The target is a lasso peptide biosynthesis protein from Porphyromonas, or possibly one domain of it. Its binding site combines hydrophobic side chains from strands and helices with loops that offer backbone groups for hydrogen bonding.

Target sequence: MIRMPVHYQGDVYFFEGITGSLMRRPAKPTDAVVPTIGGIAGKCLSEVTDPYLLRGRALPTTPQRIALGVRLYASILTWLCRHAFPLGRLWAKIPLRCYPDAGVATRVYYKLYPGEQQRNLCLPRAFFARSTSRRFRKHGAMFVGAFLPSVQMHAWVLEDGMHADYYDNNWVNYAPVAIFR

Starting 73-residue minibinder: MVYEQAKKKFEGIKKYIEENPDKKDFNFDVYIDPSKPAVLNLLRTLLAYYFDVEFPGSDAEKMIQYIHVRVRD

Here is the predicted structure of the unmutated complex.
């Protein structure tokens, strides 16, 4: 996880990696920007397309059937991310790589948890896309961000220069505070 | 509108980096209207996707965001 804390209106916004929560605290005079630049070798740069154009592009194909192993993986991931985030984060390191891209992976996750079941599931959804996409390791980045000046959290994935969640057009309104590669 | 503003700033930064291939580290003073935080948010995401970036501070009176960019090896 790469941290990018955000200073906004006298506060510092950051992602707390133990609880999986977005946090805010008053800025301190000792809050020096710690260099997070250490080189992320091996990532291939991709041209980012218009994030709003995803609404006008062809939808990713959703598999007709979802393997039992993937259903179990997603169920455990979702429960851990909601109730024991450090364990969910460790679970998400198991790479299934069973889908061609993060767009398909995201559509699969929405099929597993349709409609209102998606409330507060942005973290497990993004981790699922990261873990099950064959392209993510080389072409993807997962972001966690804040809707300033609140601690309302969102998580999203860019892969091959495109936003993976075809129906989410709100990601551009969130200030990124952490990256998972 | 937000996308177009952020994209324009991002492409300007990218072009400047491309015109200076012998440099690895860059500092930019970017004009950002603080009443339109979505432009900065999108710019941060675009820059962080392609580069190693830091946001060392801002000057609210001048409406400037300071951005340090390092080109990945």
């Amino acid at each position: 996880m790469i941290r990018m804390p955000v200073h906004y209106q006298g506060d510092v916004y950051f992602f707390e990696g133990i609880t999986g929560s977005l946090m805010r605290r008053p800025a301190k005079p000792t809050d020096a920007v710690v260099p997070t630049i250490g080189g992320i070798a091996g990532k291939c740069l991709s041209e980012v397309t218009d994030p709003y154009l995803l609404r006008g592009r062809a939808l990713p194909t959703t598999p007709q059937r979802i393997a039992l192993g993937v259903r179990l993986y997603a169920s455990i991931l979702t429960w851990l991310c909601r109730h024991a985030f450090p364990l969910g984060r460790l679970w998400a390191k198991i790479p299934l790589r069973c889908y061609p891209d993060a767009g398909v992976a995201t559509r699969v996750y929405y099929k597993l948890y349709p409609g209102e079941q998606q409330r507060n599931l942005c973290l497990p959804r993004a981790f699922f896309a990261r873990s099950t996409s064959r392209r993510f390791r080389k072409h993807g980045a997962m972001f966690v961000g804040a809707f300033l000046p609140s601690v309302q959290m969102h998580a999203w994935v860019l892969e091959d220069g495109m936003h993976a969640d075809y129906y989410d057009n709100n990601w551009v309104n969130y200030a990124p505070v952490a990256i998972f590669r | 509108m937000v996308y177009e503003q952020a994209k324009k700033k991002f492409e300007g930064i990218k072009k400047y980096i491309e015109e200076n291939p012998d440099k690895k580290d860059f500092n930019f003073d970017v004009y950002i209207d603080p009443s339109k935080p979505a432009v900065l948010n999108l710019l941060r995401t675009l820059l962080a996707y392609y580069f190693d970036v830091e946001f060392p501070g801002s000057d609210a009176e001048k409406m400037i965001q300071y951005i340090h960019v390092r080109v990945r090896d």

All structures and binding effects here are computed, and none has been measured. Each candidate is compared with the working design, the best so far, which begins as the starting minibinder.

## Positions 48 and 49

Would A to V at position 48 and Y to L at position 49 give a better binder? No, a worse one is predicted, with no reliable placement on the target. In the binder's second helix, A48 touches target M4, while Y49 rests against target A141, F143 and L158 and hydrogen bonds to the backbone of H139, D160 and G161. Leucine lacks tyrosine's hydroxyl and valine adds bulk, so either could be responsible.

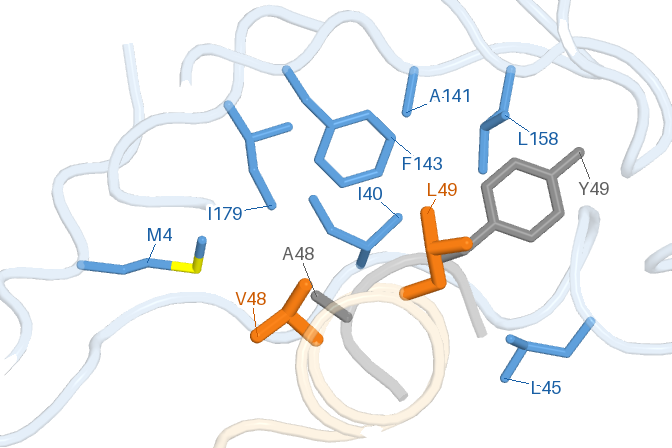
A to V at 48 and Y to L at 49 near target M4, F143 and L158, with old side chains gray, new ones orange and target residues blue. In every panel, a dashed line is a polar contact in that particular model; the text counts only contacts that most of the models share.

## Positions 17 and 72

With I to F at position 17 and R to K at position 72, would the binder hold on more firmly? No, about as firmly, by prediction. Position 17, in the first helix, makes no lasting target contact either way. At loop position 72, lysine keeps a positive charge near target R181, so any repulsion probably remains.

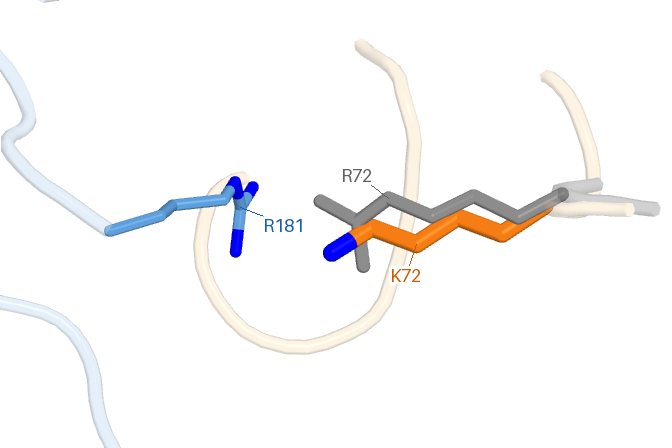
R to K at 72 beside target R181, with the old binder overlaid on the new pose.

## Positions 44 and 49

Should we worry about R to F at position 44 and Y to I at position 49? Yes, binding is predicted to worsen greatly, and the pose becomes uncertain. Binder R44, also in the second helix, lies against target V6 and P176. Phenylalanine replaces its flexible, charged chain with a rigid ring, while isoleucine cannot make the side-chain hydrogen bonds of binder Y49. Both losses may matter.

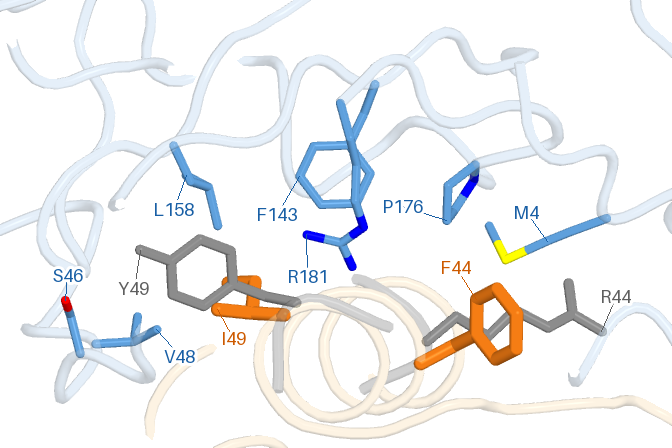
R to F at 44 and Y to I at 49, overlaid on the earlier pose near target M4, F143, L158 and P176.

## Positions 46 and 54

Is it true that L to F at position 46 and E to Y at position 54 weaken binding? No, the candidate is predicted to bind about as well. Neither original residue touches the target consistently. In a shifted pose, binder F46 reaches target V48, and binder Y54, on a strand, meets target V33, V34 and P35. Extra contacts need not bring a gain, and the working design stays.

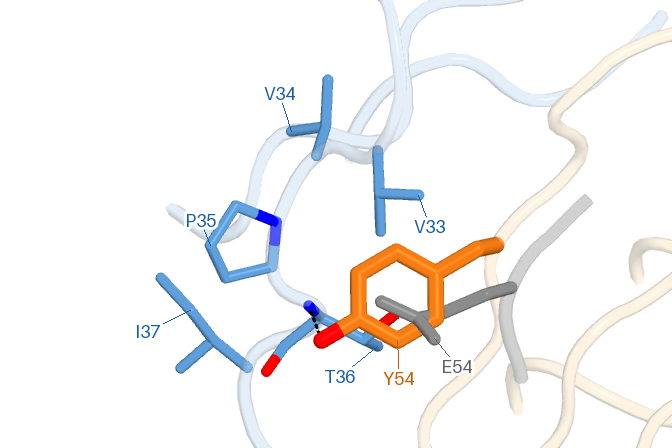
E to Y at 54 beside target V33, V34 and P35.

## Positions 3 and 72

What do Y to D at position 3 and R to K at position 72 do to affinity? They raise it, by prediction, and both enter the working design. Binder Y3, in the first helix, lay against target D50 and Y52. As the pose shifts, binder D3 touches target V48 and hydrogen bonds to the backbone of T49 and D50, despite sharing D50's charge. Binder K72 no longer keeps near target R181. Since that edit appeared in an earlier neutral pair, the aspartate is the likelier contributor.

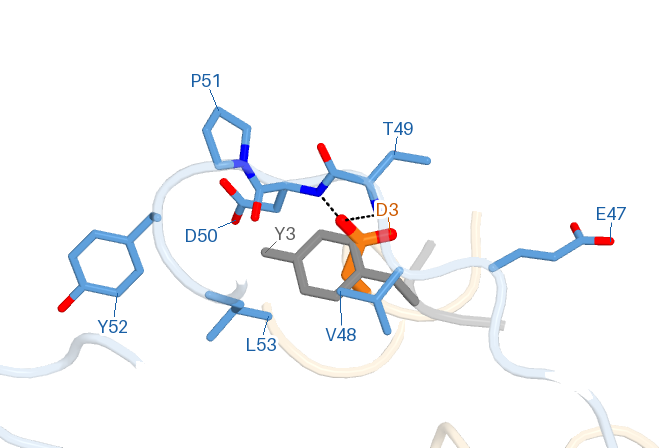
Y to D at 3 beside target V48, T49, D50 and Y52.

## Positions 44 and 49 revisited

Would R to H at position 44 and Y to R at position 49 make a better binder? No, a far worse one is predicted, without a dependable pose. Binder R44 now hydrogen bonds to the backbone of target P176, which the shorter histidine may not reach. Arginine at 49 can donate hydrogen bonds, but it brings charge to the hydrophobic surface of target F143 and L158.

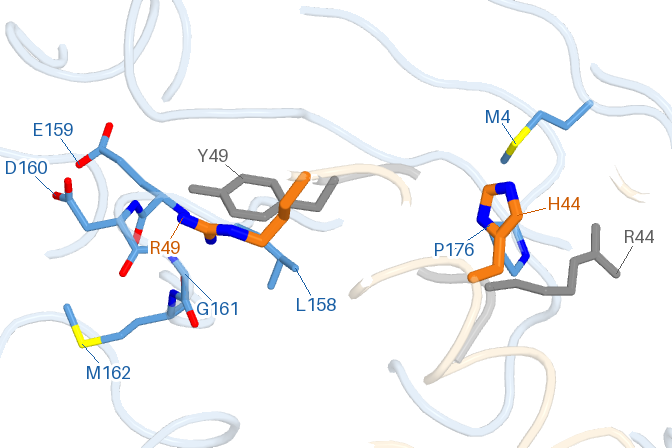
R to H at 44 and Y to R at 49, overlaid on the earlier pose near target L158, D160, G161 and P176.

## Positions 42 and 65

Given L to I at position 42 and Q to W at position 65, would the binder grip more firmly? Yes, far more firmly in the prediction, and both edits are kept. In the second helix, I42 retains leucine's contacts with target W171 and V172. On the third strand, Q65 only grazed target I37, whereas W65 rests on it and hydrogen bonds to the backbone of target P35. Binder P37, L40 and F55 also gain contacts along that target loop. Tryptophan's broad ring and NH plausibly suit this spot, though neither edit is tested alone.

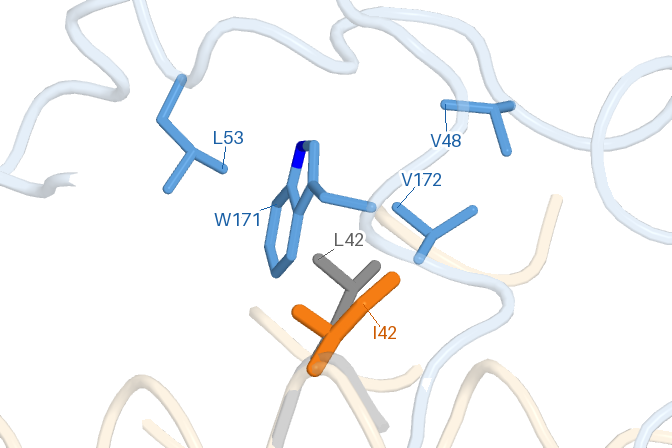
L to I at 42 beside target W171 and V172.

## Positions 50 and 55

Are Y to S at position 50 and F to L at position 55 cause for concern? Yes, predicted binding falls sharply. Binder Y50 only brushed target G161; in the shifted pose, S50 forms a backbone hydrogen bond with target L45. Binder loop residue 55 trades target V34 for M4, and binder P37 and L40 lose target I37 and T36. The two rings may have helped hold the earlier arrangement.

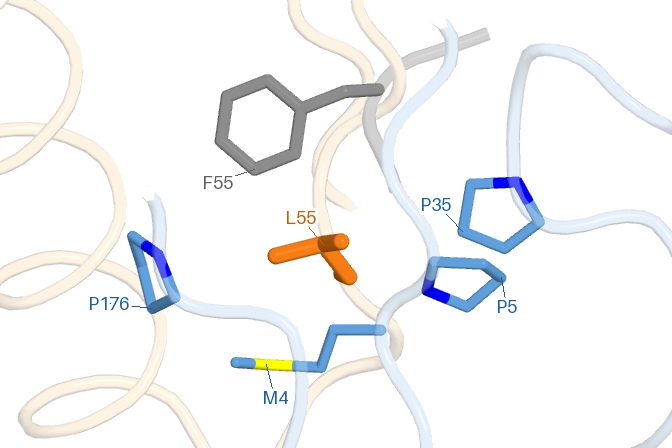
F to L at 55 near target M4 and P35, with the old binder overlaid on the new pose.

## Positions 44 and 50

Is it true that R to G at position 44 and Y to R at position 50 reduce binding? True, and greatly, according to a prediction that yields no trustworthy pose. Glycine removes the binder side chain that met target P176, and tends to destabilize helices. Binder Y50 has little target contact to lose, but might support the binder's own fold.

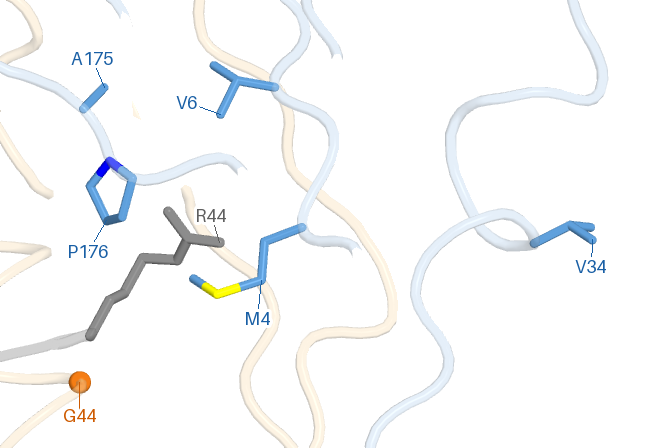
R to G at 44 near target M4, V6 and P176.

## Positions 7 and 58

How do K to E at position 7 and S to K at position 58 affect affinity? They are predicted to lower it greatly, leaving the binder's placement unresolved. Binder K7, in the first helix, only skims target L53, and loop residue S58 skims target P35. Such faint contacts do not explain the drop, although glutamate might be repelled by target D50.

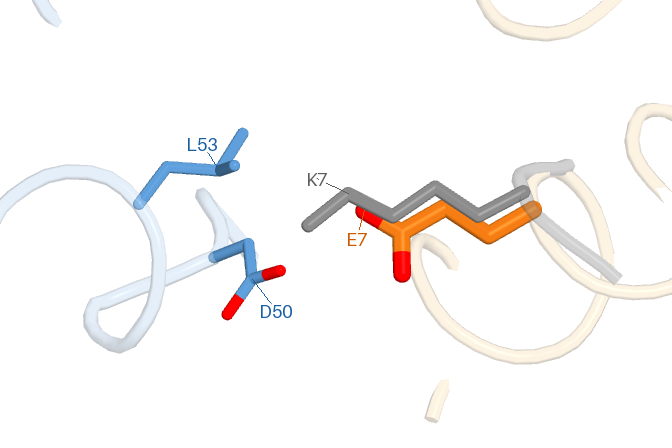
K to E at 7 near target D50 and L53.

## Positions 7 and 38

Would K to T at position 7 and A to F at position 38 deliver a better binder? No, the predicted binder is worse. Binder T7 loses the faint touch on target L53. At 38, in the second helix, phenylalanine meets target C44 and V172 just as alanine did. The ring may crowd that spot, but the contacts leave the cause open.

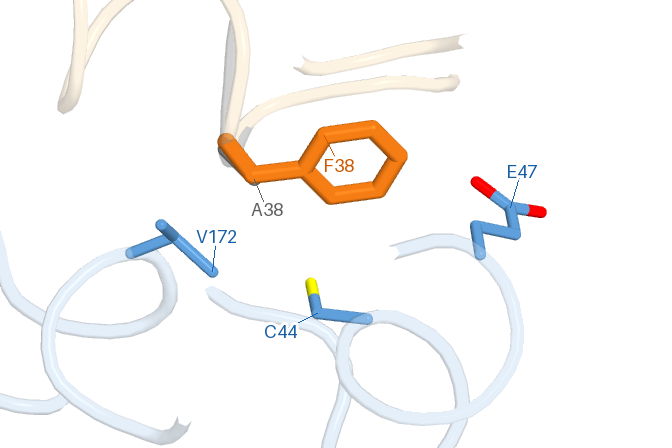
A to F at 38 beside target C44 and V172.

## Positions 7 and 55

With K to Y at position 7 and F to W at position 55, would the hold be firmer? Yes, a firmer hold is predicted, and both edits join the working design. Where lysine hardly met the target, binder Y7 lies against target R55 and hydrogen bonds to it, a pairing that suits an aromatic ring with a hydroxyl. Binder W55 keeps the contact with target V34, and binder M1 gains one with target E47. The edits' separate shares are unknown.

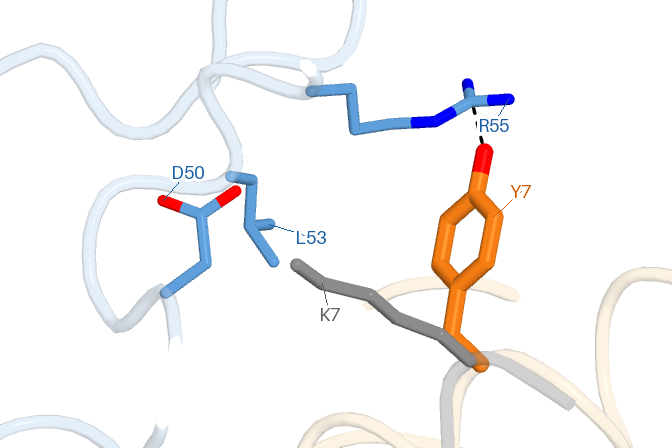
K to Y at 7 near target D50, L53 and R55.

## Positions 2 and 48

Might V to R at position 2 and A to N at position 48 damage binding? Yes, it is predicted to worsen greatly. Binder V2 lightly touched target E47 and V48; R2 forms a salt bridge with E47. However, binder M1 loses that glutamate, and binder D3 loses target V48 and its bond to T49. Binder N48 keeps alanine's contacts and adds target I179. Disturbing the first helix, or placing a polar amide among hydrophobic residues, may outweigh the salt bridge.

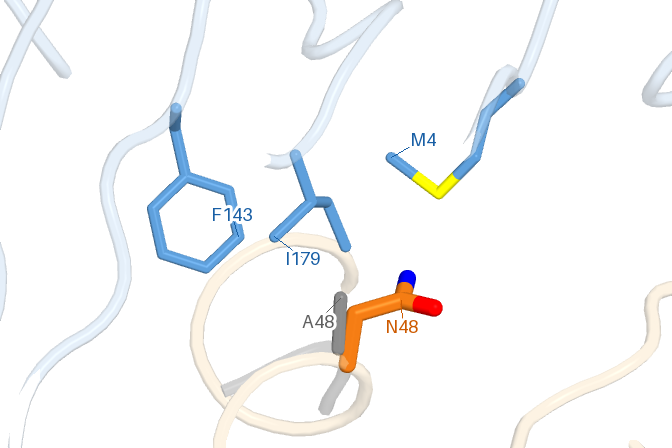
A to N at 48 near target M4, F143 and I179.

## Positions 38 and 42

Is it true that A to M at position 38 and I to W at position 42 loosen binding? True, the predicted loss is large, and no credible pose emerges. Binder A38 sits against target L45 and V172, and binder I42 against target W171 and V172. Enlarging both neighbours probably overfills the space around V172.

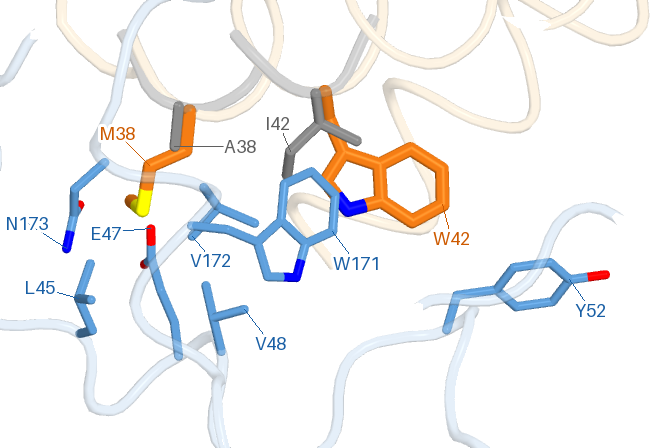
A to M at 38 and I to W at 42 near target L45, W171 and V172.

## Positions 33 and 46

What happens to affinity with D to L at position 33 and L to Y at position 46? It drops in the prediction. Binder loop position 33 grazes target I37 either way. Binder L46 only brushed target L53 and L158, while Y46 presses against L158 and W171 and hydrogen bonds to the backbone of G161. Meanwhile, binder Y7 stops resting on target R55 and meets Y52. That trade may be costly, but the contacts give no clear explanation.

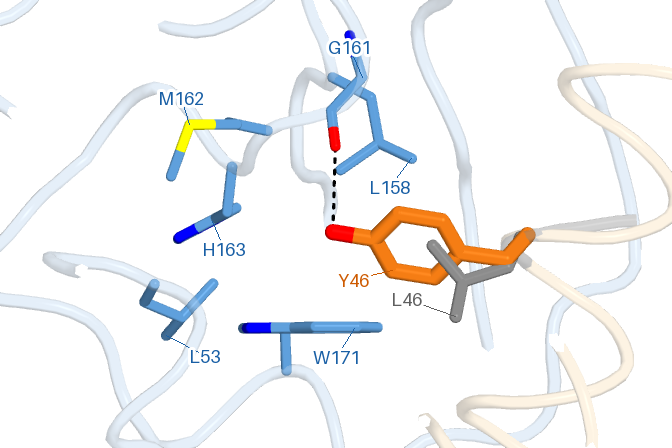
L to Y at 46 near target L158, G161 and W171.

## What the target favors

The best design overall carries D3, Y7, I42, W55, W65 and K72. It is predicted to bind far better than the start, with a confidently modelled interface.

Final sequence: MVDEQAYKKFEGIKKYIEENPDKKDFNFDVYIDPSKPAVLNILRTLLAYYFDVEWPGSDAEKMIWYIHVRVKD

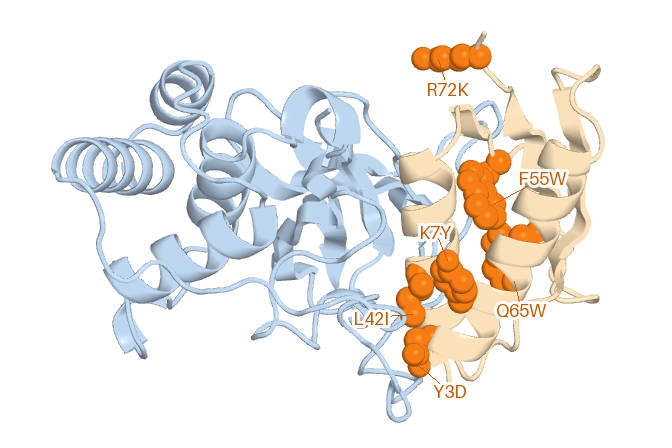
The final complex, with the target pale blue, the binder pale orange and side chains that differ from the start as orange spheres.

The predictions favor keeping the core of the binder's second helix: R44 bonding to the backbone of target M4 and P176, and Y49 pairing a ring against target A141 and L158 with hydrogen bonds to nearby backbone. Binder N41 and T45, never edited, also sit in this core. Alanine is favored at 38 and 48, and a medium aliphatic side chain at 42.

Around that core, the predictions favor aspartate at 3 for the backbone of target T49 and D50, tyrosine at 7 for target R55, and large aromatics at 55 and 65 for the target loop from V34 to I37. They disfavor replacing binder R44, Y49 or Y50, adding bulk near target V172, and gaining a contact at the expense of established ones. Because every edit came in a pair, these single-position preferences remain inferences.